The target was a viral N-acetyltransferase, or possibly one domain of it. Its binding site was a mostly helical surface, with a hydrophobic patch bordered by charged residues and loops.

Target sequence: MFSVKYFPNVDIDLLAEMASRLYDSYEYPRLEFSKREYLERVLLEGTTGSMFMCFEGDTPVGGITVSESMYDMHFNGTGQHVLNFVVLPHKHSAKIVRLLLNEHRTTLIRGGKDTWYSTTHRRDFYTLTTKYWRINV

Starting design, an 89-residue minibinder: MEFEREARLAGERFGVRVTIRDGVARVEVGDEREERRLPADIDKDELSERFARAFKRAIARSAERKDSPPVLARKLVRIVRVLLIVFLV

Co-folded model of the target and the binder:
């Protein structure tokens, strides 16, 4: 049974645990960074943002970190970037991602202020894709 | 090891103090306090350099966002927590 918890301020210790396990589980971060460099980058991004963490029972299995509300040159209104996906290898990883993104959208709808959000996904070593959505408009 | 930094935002000044003794780091930023045990073999000079860089960046960003001094203090304590965690790796 999956549940998602919202952290209006990132839980630094929980994010560190997840980032450490993610580093050990996937090849890409090890190609780009030492573990210390990776953790520093992920955790420093988390000092100003929020987080959603999906749990299977009491075990954290995946999360997203989200920026504080900001302007982007493409929009006349504030929005949020989903900064990192920290989803561990899992049979239901696609469902975990959907649950996390749905919960983020729910907080944006309840807040009623932000008018867009974005996600960035690495497609391969050479390619990142960023998508933007409008909300509360 | 002990170092102090002065943080300034919107004309307000407050102290940042980090003391590392007997394997324990104690952090004070305004009214914020943090304590964490460190490994005995930590590179204190590297840690100090990383604090300086991270604080400079955080202060600049908070100025852009017009954060209040209490908000900046909380962000700085969180940055200290991050860097202490990183050095446990």
């Amino acid at each position: 049974m999956f549940s998602v918890k919202y952290f209006p301020n990132v839980d630094i210790d929980l994010l560190a645990e997840m980032a450490s396990r993610l580093y050990d589980s996937y090849e890409y971060p090890r190609l780009e960074f030492s573990k210390r460099e990776y953790l520093e980058r992920v955790l420093l991004e988390g000092t100003t943002g929020s987080m959603f963490m999906c749990f299977e029972g009491d075990t954290p299995v995946g999360g997203i970190t989200v920026s504080e509300s900001m302007y982007d040159m493409h929009f006349n209104g504030t929005g949020q970037h989903v900064l990192n996906f920290v989803v561990l290898p899992h049979k239901h990883s696609a469902k975990i991602v959907r649950l996390l993104l749905n919960e983020h959208r729910t907080t944006l709808i309840r807040g009623g202020k932000d008018t867009w959000y974005s996600t960035t996904h690495r497609r391969d070593f050479y390619t990142l894709t960023t998508k933007y959505w409008r909300i509360n408009v | 090891m002990e170092f102090e930094r002065e943080a300034r935002l919107a004309g307000e000044r407050f102290g940042v103090r980090v003391t590392i003794r007997d394997g324990v780091a104690r952090v004070e930023v305004g009214d914020e306090r943090e304590e964490r045990r460190l490994p005995a073999d930590i590179d204190k000079d590297e840690l100090s350099e990383r604090f300086a860089r991270a604080f400079k960046r955080a202060i600049a960003r908070s100025a852009e966002r017009k954060d209040s001094p209490p908000v900046l203090a909380r962000k700085l304590v969180r940055i200290v927590r991050v860097l202490l965690i990183v050095f446990l790796v």

The binder's second helix lay across target Ile12, Leu43, Leu44 and Thr47, while its first helix formed salt bridges with target Arg36, Glu40 and Glu68. Each round made one edit to the reference, the best design so far. All structures and outcomes here were predicted by computer, and none was checked by experiment.

Round 1 changed binder Pro39, a loop residue with no steady target contact, to Asp. Predicted binding was stronger, and this design became the reference. Asp39 made no steady contact either, so any benefit was probably indirect, perhaps through the loop's conformation.

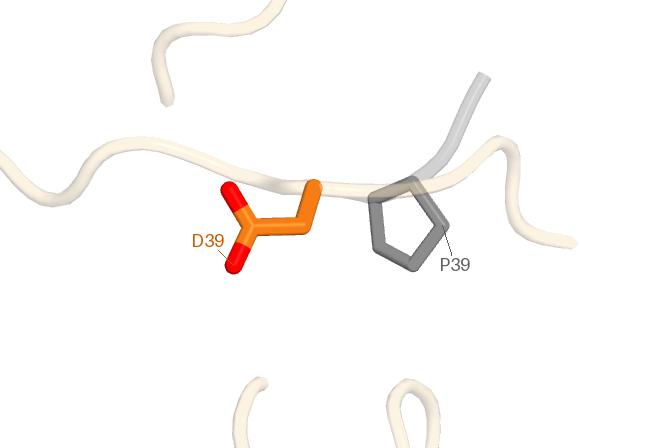
Pro39 to Asp, with the old binder laid onto the new pose, in the close-up colours of gray for the old side chain, orange for the new and blue for target residues, though none is near enough here. In every panel, a dashed line is a polar contact in that particular model; the text counts only contacts that most of the models share.

In round 2, binder Glu12, on a strand away from the interface, became Arg. Predicted affinity was essentially unchanged, and the reference stood. Arg12 also lacked a steady partner, which may explain why reversing the charge mattered so little.

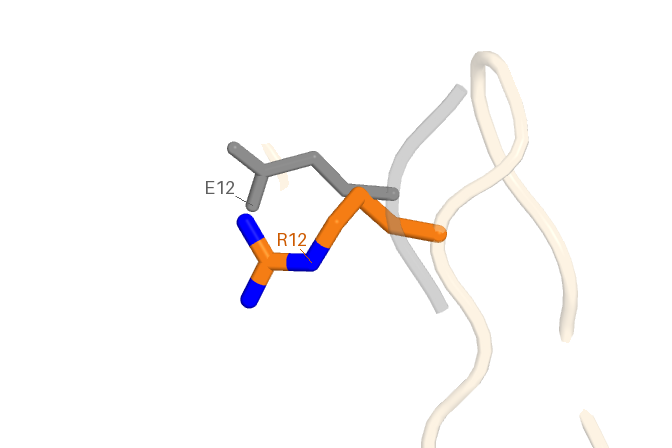
Glu12 to Arg, with no target residue near enough to draw.

Round 3 took binder Leu9, another strand residue off the interface, to Phe. The edit was expected to enhance affinity and was carried forward. Phe9 stayed off the target, but binder Val86 gained a backbone hydrogen bond with target Arg36 and left Leu39, while binder Arg50 drew near the like charge of target Arg36. These mixed shifts did not clearly explain the gain.

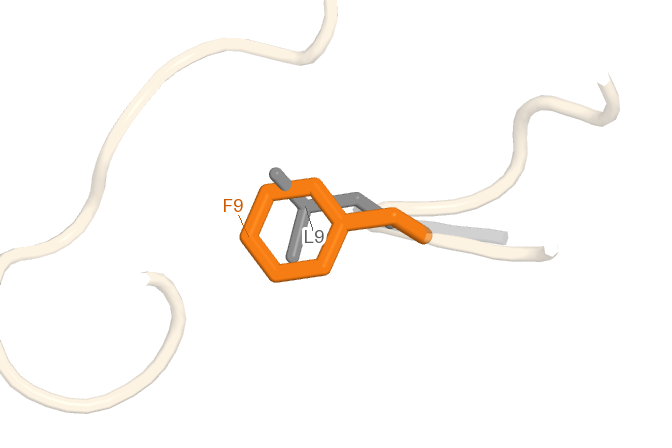
Leu9 to Phe, with the old binder laid onto the new pose and no target residue nearby.

Round 4 changed binder Ile79, which rested on target Leu44 and Thr47 from the second helix, to Tyr. Predicted binding was much weaker, so Ile stayed. Tyr79 kept both contacts and reached target Thr48, but its long, polar-tipped ring probably fitted this patch less well than a compact aliphatic group.

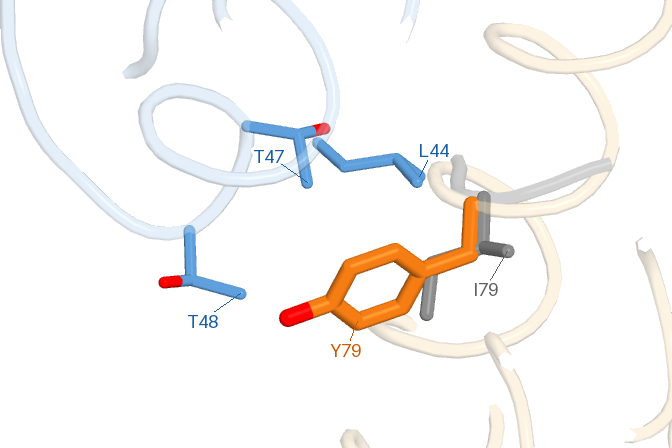
Tyr replacing Ile79 beside target Leu44, Thr47 and Thr48.

In round 5, binder Leu88, near the end of that helix and without a steady target contact, became Gln. Predicted affinity held level, and the edit was set aside. Gln88 found no partner either, suggesting that binding depended little on this side chain.

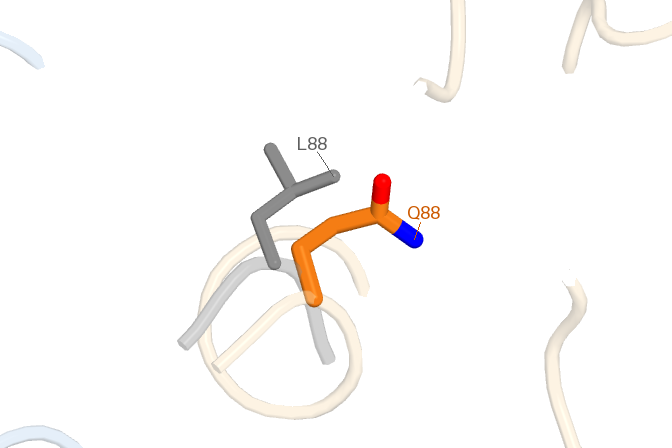
Leu88 to Gln, with no target residue in range.

Round 6 changed the binder's Arg36, a strand residue salt-bridged to target Asp13, to Ser. This was expected to reduce affinity sharply and was discarded. The variant could not be placed reliably on the target. Short, uncharged Ser could not form the bridge, which had probably helped anchor the binder.

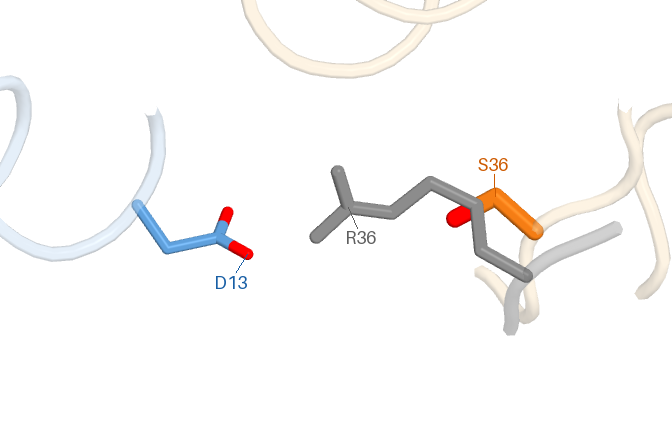
Arg36 to Ser near target Asp13, with the variant laid onto the earlier pose.

In round 7, binder Lys75, lying against target Thr48 from the second helix, became Arg. Predicted affinity was lower, and Lys remained. Arg75 kept that contact and formed a salt bridge with target Glu68, but hydrogen bonds from binder Arg65 to target Ser69 and binder Val86 to target Arg36 disappeared. The larger charged group may have nudged the binder out of position.

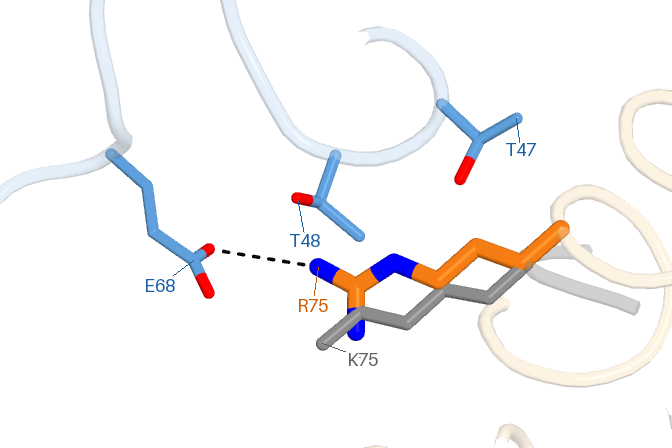
Lys75 to Arg, with target Thr47, Thr48 and Glu68.

Round 8 changed binder Ala54, which touched target Leu44 from the first helix, to Ser. Predicted binding hardly moved, leaving the reference in place. Ser54 only grazed Leu44, so that contact seemed to contribute little.

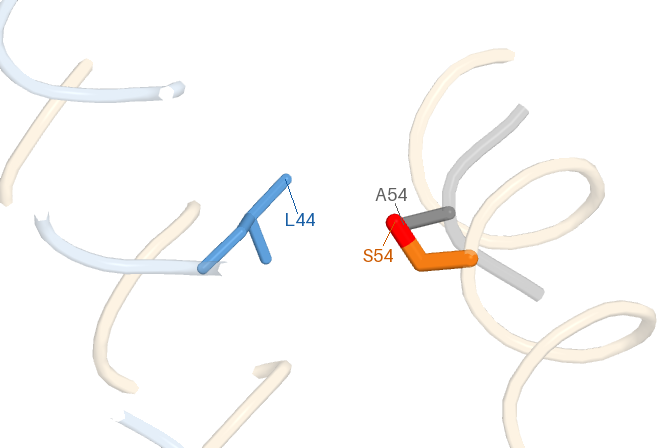
Ala54 to Ser beside target Leu44.

Round 9 took binder Val86 to Trp. Late in the second helix, the valine sat against target Arg36 and Glu40 and shared a backbone hydrogen bond with that arginine. The edit was expected to hurt badly and was dropped. No dependable bound arrangement emerged, plausibly because the large indole could not fit where valine had.

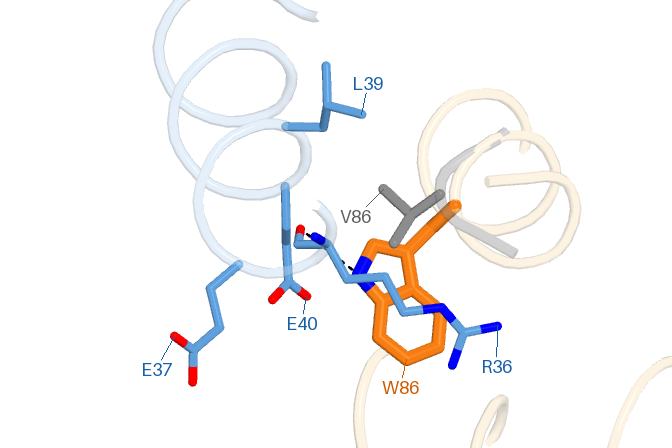
Val86 to Trp, with target Arg36, Glu37, Leu39 and Glu40.

Round 10 changed binder Arg78 to Tyr. From the second helix, the arginine lay on target Ile12 and Thr47 and hydrogen-bonded to the backbone of Val10 and Thr47. Predicted binding was weaker, so Arg was retained. Tyr78 spread over target Ile12, Leu43, Gly46 and Thr47 and bonded to the Leu43 backbone, but the original hydrogen bonds were gone. A single hydroxyl probably could not replace arginine's spread of donors.

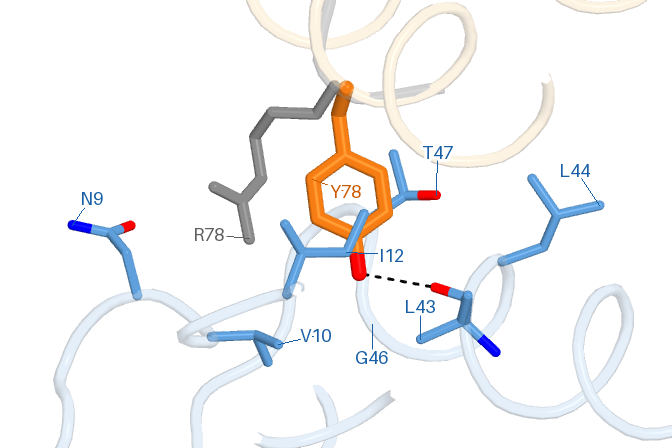
Arg78 to Tyr among target Val10, Ile12, Leu43, Gly46 and Thr47.

In round 11, binder Val82, seated on target Ile12, Leu43 and Leu44 in the hydrophobic patch, became Leu. Predicted affinity was far lower, and the reference stood. Leu82 kept the target leucines but lost Ile12, and binder Arg78 no longer rested on target Thr47. The space apparently suited valine's short, branched shape.

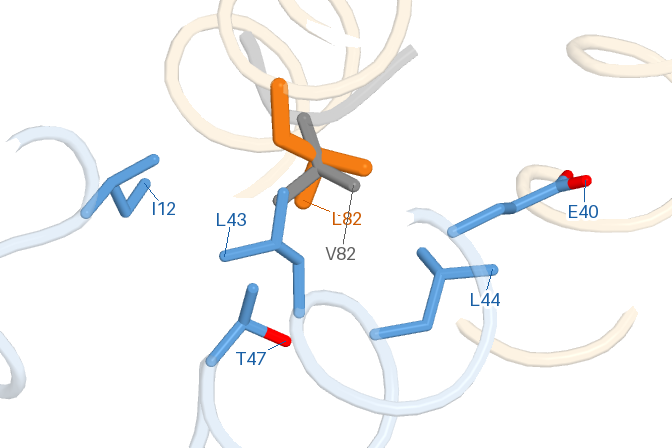
Val82 to Leu, with target Ile12, Leu43 and Leu44.

Round 12 changed the binder's terminal Val89, which touched target Lys35 and Leu39, to Leu. The edit was expected to reduce affinity and was not kept. Leu89 held only Leu39, and binder Val86 lost its hydrogen bond with target Arg36. The longer side chain may have unseated this end of the binder.

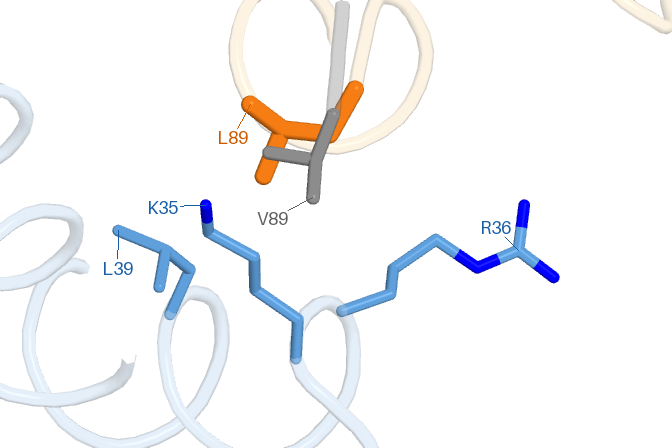
Val89 to Leu near target Lys35, Arg36 and Leu39.

In round 13, binder Val86, still against target Arg36 and Glu40, became Glu. Predicted binding was much weaker, so Val stayed, and the variant's position on the target was uncertain. Glu might have paired with target Arg36, but would also have faced the like charge of Glu40. Together with Trp, it suggested a need for something small and nonpolar.

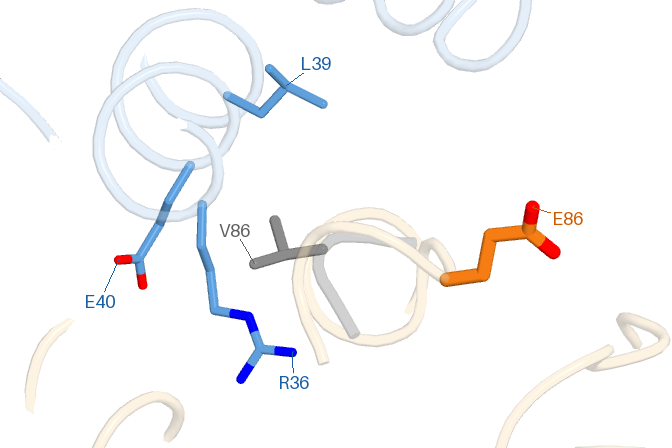
Val86 to Glu near target Arg36, Leu39 and Glu40, with the variant laid onto the earlier pose.

Round 14 changed binder Ala54, next to target Leu44, to Arg. This was expected neither to help nor to hurt, and Ala remained. Arg54 touched Leu44 and added a salt bridge with target Glu40, perhaps too exposed to water to contribute much. As with Ser, the position appeared tolerant.

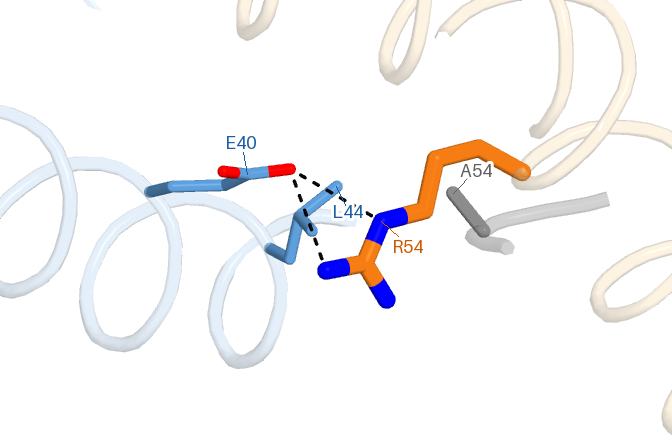
Ala54 to Arg, with target Glu40 and Leu44.

In round 15, the binder's Arg36, paired with target Asp13, became Lys. Predicted affinity was lower, and Arg was kept. Lys36 preserved the salt bridge, although binder Val86 lost its hydrogen bond with the target's Arg36. Since Ser had fared far worse, positive charge seemed important here, with arginine's reach and geometry adding something further.

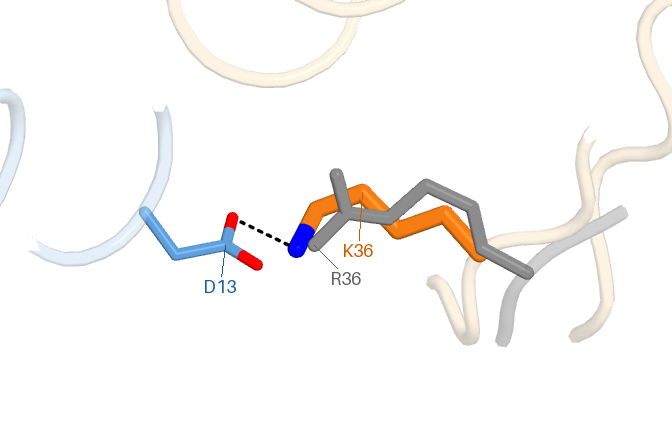
Arg36 to Lys opposite target Asp13.

Round 16 changed binder Arg81, which only brushed target Ile12 and Asp13 from the second helix, to Tyr. The edit was expected to help, and it entered the reference. Tyr81 settled against both residues and hydrogen-bonded to Asp13. A ring with a hydroxyl probably suited this boundary between nonpolar and acidic surface, outweighing the packing that binder Arg78 and Ile79 lost on target Thr47.

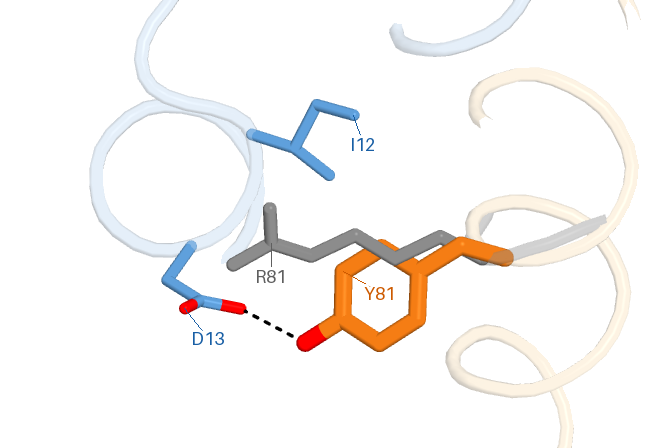
Arg81 to Tyr beside target Ile12 and Asp13.

In round 17, binder Phe87, leaning on target Arg36 near the end of the second helix, became Leu. Predicted binding was stronger, giving a new reference. Leu87 traded that packing for a backbone hydrogen bond with the same arginine. Binder Arg78 and Ile79 regained target Thr47, while binder Arg50 and Leu83 lost packing on target Glu40. The smaller side chain may have let the helix settle differently.

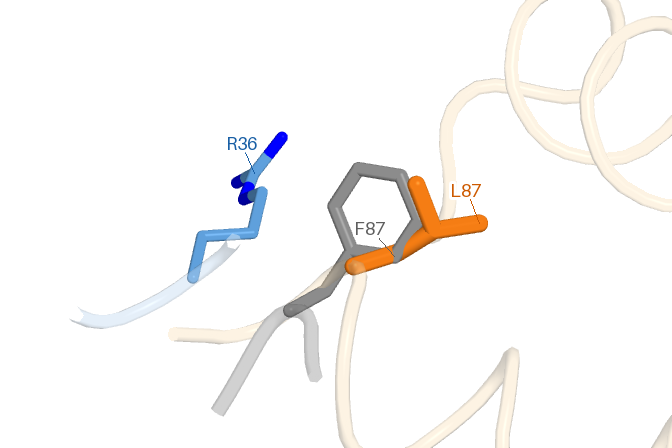
Phe87 to Leu next to target Arg36.

This design was the best overall, combining Pro39 to Asp, Leu9 to Phe, Arg81 to Tyr and Phe87 to Leu. Its interface was modelled with confidence, and its predicted affinity was far higher than at the start.

Final design: MEFEREARFAGERFGVRVTIRDGVARVEVGDEREERRLDADIDKDELSERFARAFKRAIARSAERKDSPPVLARKLVRIVYVLLIVLLV

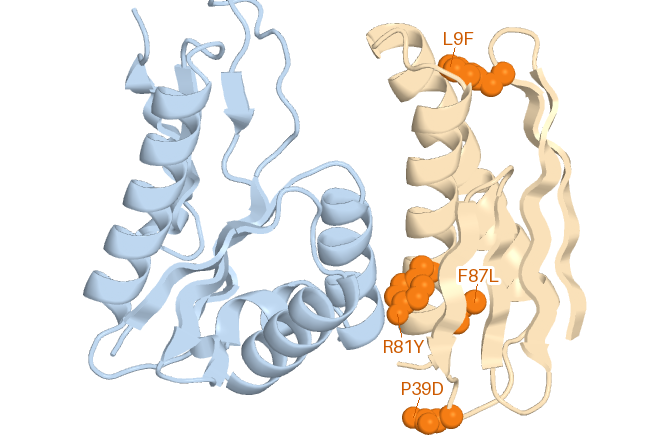
The final complex, with the target pale blue, the binder pale orange and side chains that differ from the start as orange spheres.

For this target, the predictions favored a helix with compact nonpolar side chains: binder Ile79 and Val82 on the patch formed by target Ile12, Leu43, Leu44 and Thr47, then Val86 and Val89 near target Arg36. They also favored Leu over Phe at binder position 87 and, for unclear reasons, Phe9 and Asp39 away from the interface.

Around that core, the preferred polar partners were binder Arg36 and Tyr81 for target Asp13, Arg78 for the backbone of target Val10 and Thr47, and Lys75 beside target Thr48. Salt bridges from binder Glu46, Arg50 and Arg65 to target Arg36, Glu40 and Glu68, respectively, were present at both start and finish, though those binder residues were never edited. The predictions argued against extra bulk at binder positions 79, 82, 86 and 89, an acid at 86 and loss of arginine at 36 or 78, and against assuming that an added contact would raise affinity.